# Mutating a nanobody against a Photorhabdus adhesin

Target, Photorhabdus adhesin (possibly one domain): MLDQQAAKSNVVIDTNKVNYLFGRVTSGKHNTDRSTQMEQSMRRLGIPTDDKGAQYLMEHLSKVPKTQGNIVQVYTDKFGKYEVRESLLFGPSGKATKLETSFEIMPDGTRRFITTIPKEGKK

Starting nanobody, numbered sequentially: QVQLQESGGGLVQAGGSLRLSCAASGRFSSNGSMAWFRQTPGKEREFVAAISLSSGLLLYADSVKGRLTISRGNAKNTVSLQMNVLKPDDTAVYYCAAVRTSSLFNYDYWGQGTQVTVSS

The two are predicted to dock like this:
Amino acid sequence: MLDQQAAKSNVVIDTNKVNYLFGRVTSGKHNTDRSTQMEQSMRRLGIPTDDKGAQYLMEHLSKVPKTQGNIVQVYTDKFGKYEVRESLLFGPSGKATKLETSFEIMPDGTRRFITTIPKEGKK
Amino acid sequence: QVQLQESGGGLVQAGGSLRLSCAASGRFSSNGSMAWFRQTPGKEREFVAAISLSSGLLLYADSVKGRLTISRGNAKNTVSLQMNVLKPDDTAVYYCAAVRTSSLFNYDYWGQGTQVTVSS
């Protein structure tokens, strides 16, 4: 049974993640495919690929850990503690996509963004 | 409408630490965002770190992650940049920037800058 408590702490994003979120990652086939999938989802939603779009998405992601009841996985390994949360991202097109977003849970409760995967109408 | 005052710059040896501070005055509130940039002569300004004061969202440049930390300062509408394990490549004029919206990418107000010099 997963703990569904909302986090009260800040969200940290690194600037290299902005490139990932808009399909700009070209290293490794797996990473490129996921980055391309994210870019395609953003285009479907009508989210621009510039700083305004990046701001829009980052604001959504910053709210994800602050929402109660959206955790679908929690795990701990020798390197840290992690959680996966679901959210529904709406775009200017009026369309939406479900995101599964992974965060590292830092010792002070801060959530560091790891990755997000769009689930376009799937399971 | 918004004035920014940086402080805390100076000369420090490689491996050392320094803490910069920036205070915003005028028509500025916790709805805004503040950031640090840096510039060496002949180069474009480089983003270092930003904080949204309303949401607490933090954004860092990859080149400084883990060594430089932005945080709210002790006084209202103040931010700090804690700089650890400094390298000669960190030598630059550091600018505080601010915007009255939650944007982390576009800033309307700029300080005069404070020099940080890291000697080897």

All structures and binding outcomes here are computed, not measured.

## 1. L57→I/Y107→F

What do two conservative nanobody mutations, L57→I/Y107→F, do?

Prediction: A large loss. L57 in CDR2 rests against target V11, I13, M58 and S62, while Y107 in CDR3 has no lasting contact. Isoleucine branches nearer the backbone and may fit poorly, but the variant cannot be placed reliably, and neither mutation is isolated.

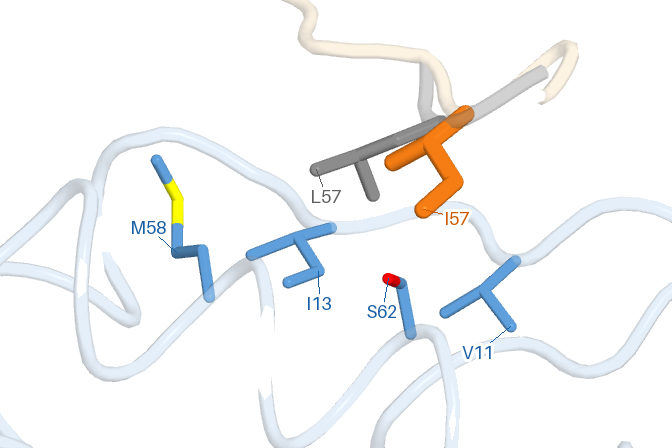
L57→I overlaid on the earlier pose, with the old side chain gray, the new one orange, and target V11, I13, M58 and S62 blue. The close-ups each come from a single predicted structure, whose polar contacts are dashed; the text counts only contacts that most of the models share.

## 2. S55→L/S103→T

How does the starting design respond to S55→L/S103→T?

Prediction: A large gain, making this the running best. In CDR2, L55 keeps the backbone hydrogen bond to target K66 and adds packing against target E59. Nearby, binder G56 gains a backbone bond to target V11, and binder L58 meets target N10. CDR3 position 103 only grazes target Q55 either way, so leucine seems the likelier contributor.

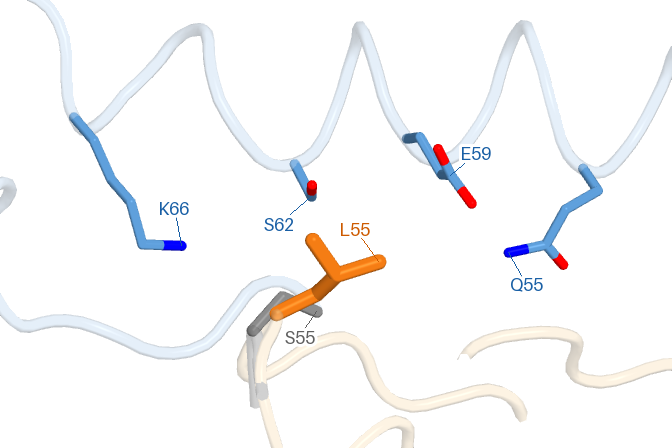
S55→L beside target Q55, E59, S62 and K66.

## 3. S102→G/Y107→W/D108→T

What follows from S102→G/Y107→W/D108→T in CDR3?

Prediction: The loss is large. Glycine keeps the backbone bond to target Q55 but lacks serine's hydroxyl, which bonded to target E59. Binder positions 107 and 108 make no persistent contact before or after, so the contacts cannot explain their part.

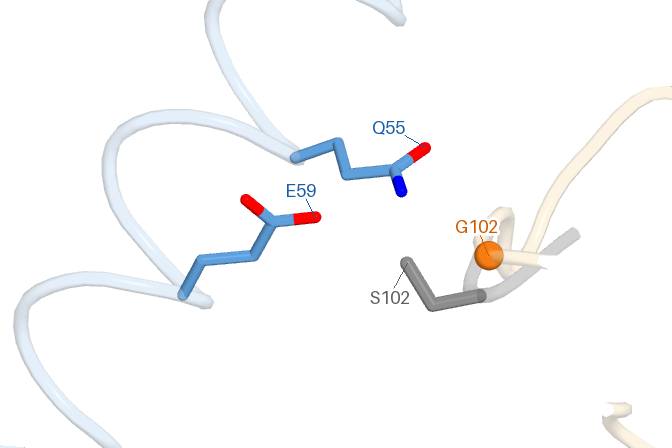
S102→G with target Q55 and E59.

## 4. S102→G/Y107→W

What if S102→G/Y107→W comes with binder D108 left alone?

Prediction: Again a large loss, so D108→T is not needed to cause one. G102 now only brushes target Q55, and both of serine's hydrogen bonds are gone. The bulky tryptophan might shift the loop, but the two effects cannot be separated.

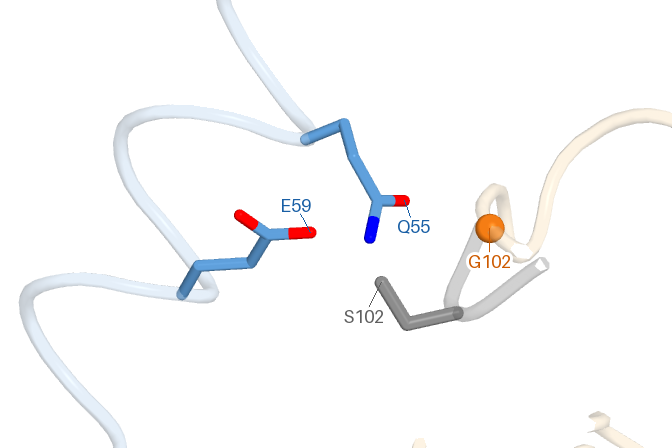
S102→G near target Q55 and E59.

## 5. S102→L/L104→T

How does CDR3 take S102→L/L104→T?

Prediction: With a large loss. In the running best, S102 hydrogen-bonds to target Q55 and E59, while L104 bonds to that Q55 through its backbone and lies against target M58. No dependable pose emerges; leucine may crowd a polar spot while threonine offers less nonpolar surface.

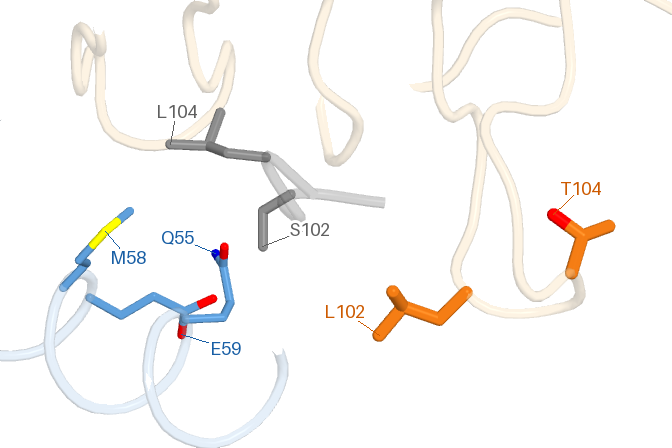
S102→L/L104→T on the earlier pose, with target Q55, M58 and E59.

## 6. S102→D/T103→G/F105→G

What is the effect of S102→D/T103→G/F105→G?

Prediction: A large loss, with the complex left uncertain. F105→G removes the ring covering target D51, A54, Q55 and M58. Aspartate at 102 could also repel target E59, and two glycines may loosen CDR3.

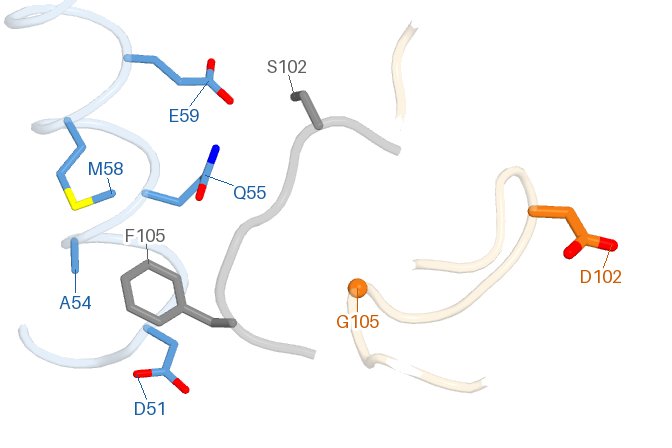
S102→D/F105→G on the earlier pose, with target D51, A54, Q55, M58 and E59.

## 7. G56→D/L57→I/L58→I

What happens with G56→D/L57→I/L58→I in CDR2?

Prediction: This variant suffers a large loss. In the running best, G56 and L58 pair backbone to backbone with the target strand, both with V11 and L58 also with I13. Replacing flexible glycine and reshaping two leucines may disturb this fit, though the new pose is too doubtful to tell.

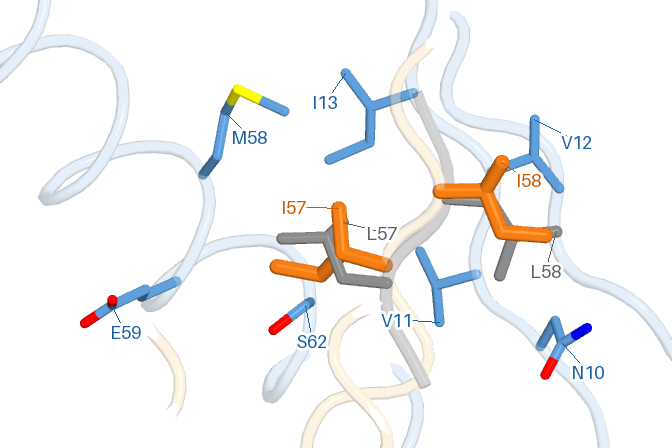
L57→I/L58→I with target N10 to I13, M58 and S62.

## 8. T103→Y/L104→Q

Where does T103→Y/L104→Q lead?

Prediction: To a large loss, without a trustworthy pose. Binder T103 only skims target Q55, and tyrosine adds considerable bulk there. Glutamine puts a polar amide where leucine met target M58, plausibly a poorer partner for methionine.

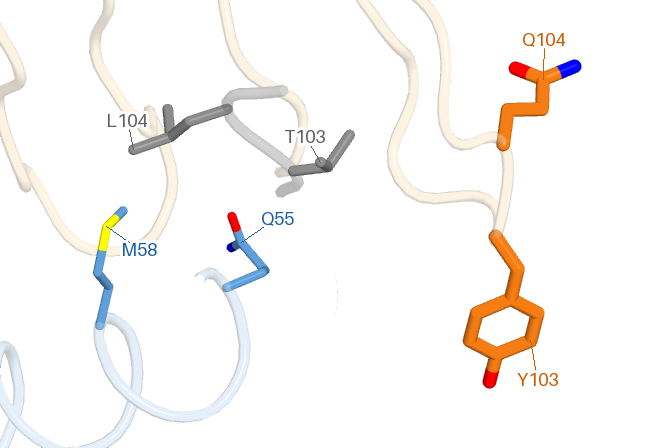
T103→Y/L104→Q on the earlier pose, with target Q55 and M58.

## 9. L55→F/L57→E/L104→N

What comes of replacing three leucines through L55→F/L57→E/L104→N?

Prediction: A large loss results. The variant has no reliable placement, but burying glutamate among target V11, I13 and M58 would probably be costly. The other mutations alter side chains that lay against target E59 and M58, and may contribute.

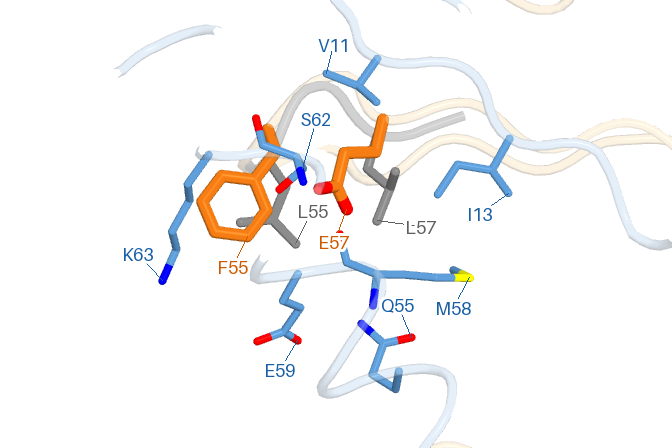
L55→F/L57→E on the earlier pose, with target V11, I13, M58, E59 and S62.

## 10. L55→V/T103→S

How does L55→V/T103→S compare with the running best?

Prediction: A loss, though not a large one. V55 retains the backbone bond to target K66 but no longer packs against target E59. Binder position 103 still just grazes target Q55, which suggests that leucine's longer reach matters.

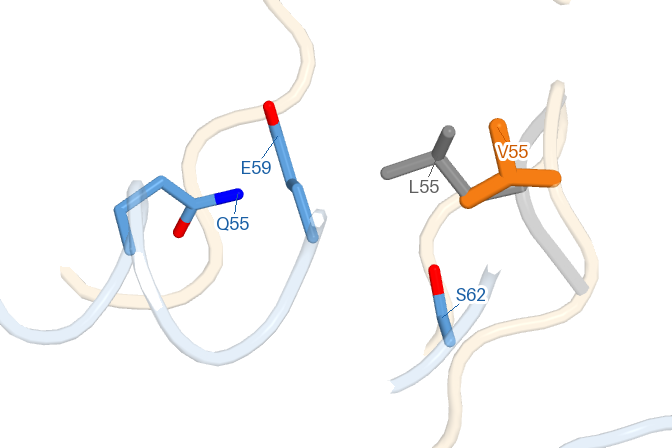
L55→V beside target Q55, E59 and S62.

## 11. L58→F/L59→G/T103→V

What does L58→F/L59→G/T103→V bring?

Prediction: A large loss and an unresolved binding mode. Binder L58 normally lies against target N10 and V12, and binder L59 against target I13 and T15. Glycine removes the latter side chain and may destabilize strand pairing, although the other mutations could share responsibility.

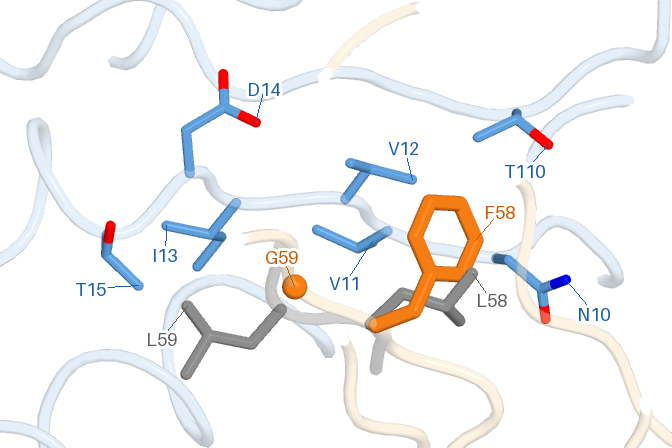
L58→F/L59→G on the earlier pose, along target N10 to T15.

## 12. L55→S/G56→R/L59→Y

How does CDR2 respond to L55→S/G56→R/L59→Y?

Prediction: The result is a large loss. Serine replaces the leucine that reached target E59, while arginine and tyrosine add bulk near target V11, I13 and T15. Crowding is plausible, but there is no convincing pose to confirm it.

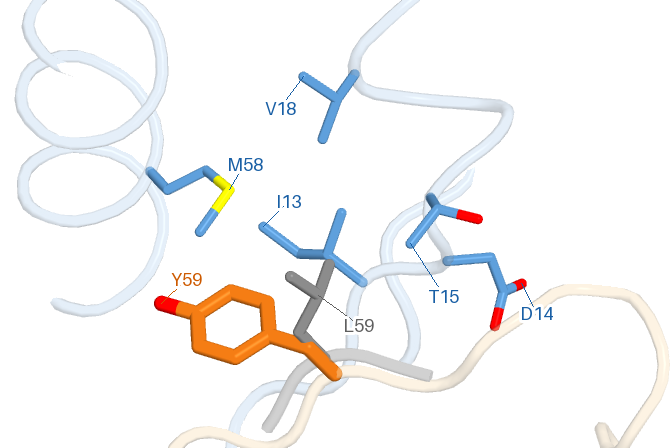
L59→Y on the earlier pose, with target I13, T15, V18 and M58.

## 13. S52→N/V99→T/S102→G

What happens with S52→N/V99→T/S102→G, spanning CDR2 and CDR3?

Prediction: A gain, and all three mutations join the running best. N52 comes into slight contact with target Q55 and E59, while position 99 still has no regular partner. G102 keeps the backbone bond to target Q55 but loses the bond to target E59, and binder L57 stops packing against target V11.

These contacts do not explain the gain. Still, glycine at 102 is tolerated here, so variants 3 and 4 may have suffered from Y107→W, or N52 and T99 may compensate for the missing serine.

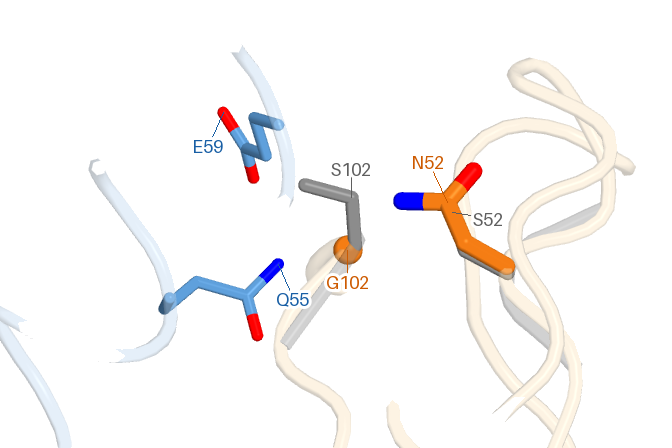
S52→N/S102→G with target Q55 and E59.

## 14. G56→E/L58→F/L59→I

What does G56→E/L58→F/L59→I do to the new running best?

Prediction: It causes a large loss. E56 loses the backbone bond to target V11, F58 keeps its backbone bonds but gives up packing against target V12, and I59 trades target T15 for M58. Binder L55 also loses its bond to target K66, and binder D62 its contacts with target N16, suggesting that the whole segment sits differently.

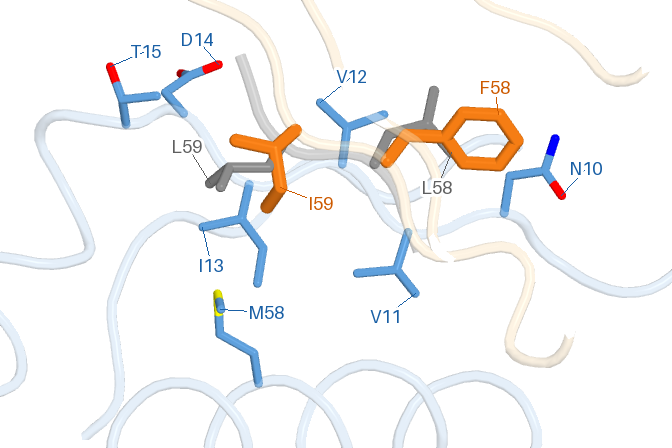
L58→F/L59→I with target N10 to T15 and M58.

## 15. G56→R/L59→K/L104→P

How does G56→R/L59→K/L104→P fare?

Prediction: It shows a large loss, with no credible pose. Lysine brings charge to where leucine met target I13 and T15, and arginine replaces the strand-pairing glycine. Proline constrains the backbone and lacks an amide hydrogen, so it may disrupt the bond to target Q55.

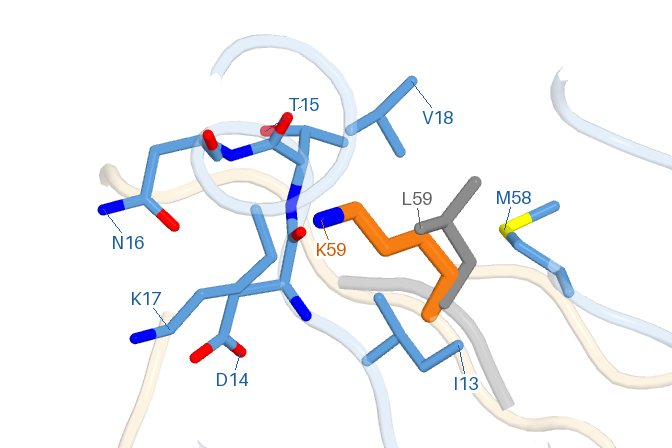
L59→K on the earlier pose, with target I13 to V18 and M58.

## 16. G56→Y/F105→T

What if G56→Y/F105→T adds one ring and removes another?

Prediction: A large loss follows. Y56 preserves the backbone bond to target V11 and adds packing against target N10. T105 reaches only target D51, where phenylalanine also covered A54, Q55 and M58. That lost coverage is the likelier cause, though it is not isolated.

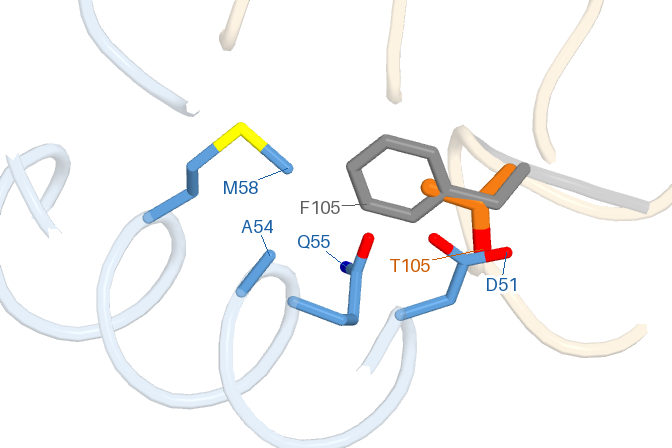
F105→T with target D51, A54, Q55 and M58.

## What the predictions favor

The best design is variant 13, carrying S52→N/S55→L/V99→T/S102→G/S103→T, a large predicted gain over the start.

Final sequence: QVQLQESGGGLVQAGGSLRLSCAASGRFSSNGSMAWFRQTPGKEREFVAAINLSLGLLLYADSVKGRLTISRGNAKNTVSLQMNVLKPDDTAVYYCAATRTGTLFNYDYWGQGTQVTVSS

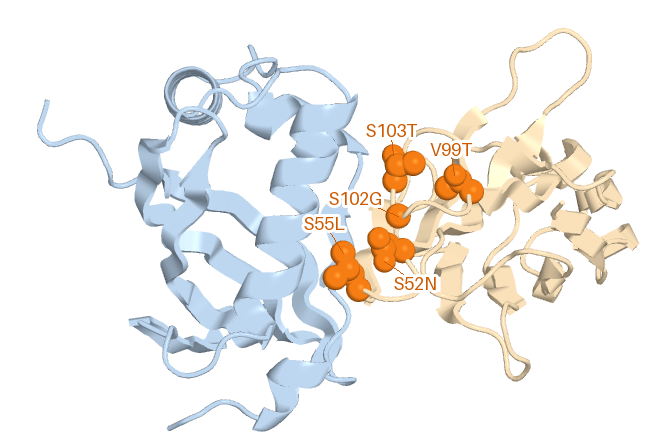
The final complex, with the target pale blue, the binder pale orange and side chains that differ from the start as orange spheres.

The predictions favor a binder that pairs its backbone with target V11, I13 and T15 through G56, L58 and Y60. They prefer glycine at 56 and leucines at 57 to 59, which pack against the target's strand and neighboring helix. Leucine also suits binder position 55, reaching target E59 where serine and valine do not. In the framework, F47 meets target T15, D62 bonds to target N16, and K65 forms a salt bridge with target D14.

In CDR3, they favor aromatic F105 against the target helix, with a small residue at 102 and leucine at 104 making backbone bonds to target Q55.

Since mutations always come in groups, the cautions are inferences: avoid charge, extra bulk or branching near the backbone at binder positions 56 to 59, polar residues or proline at 104, small residues at 105, and replacement of Y107, despite its lack of lasting contact.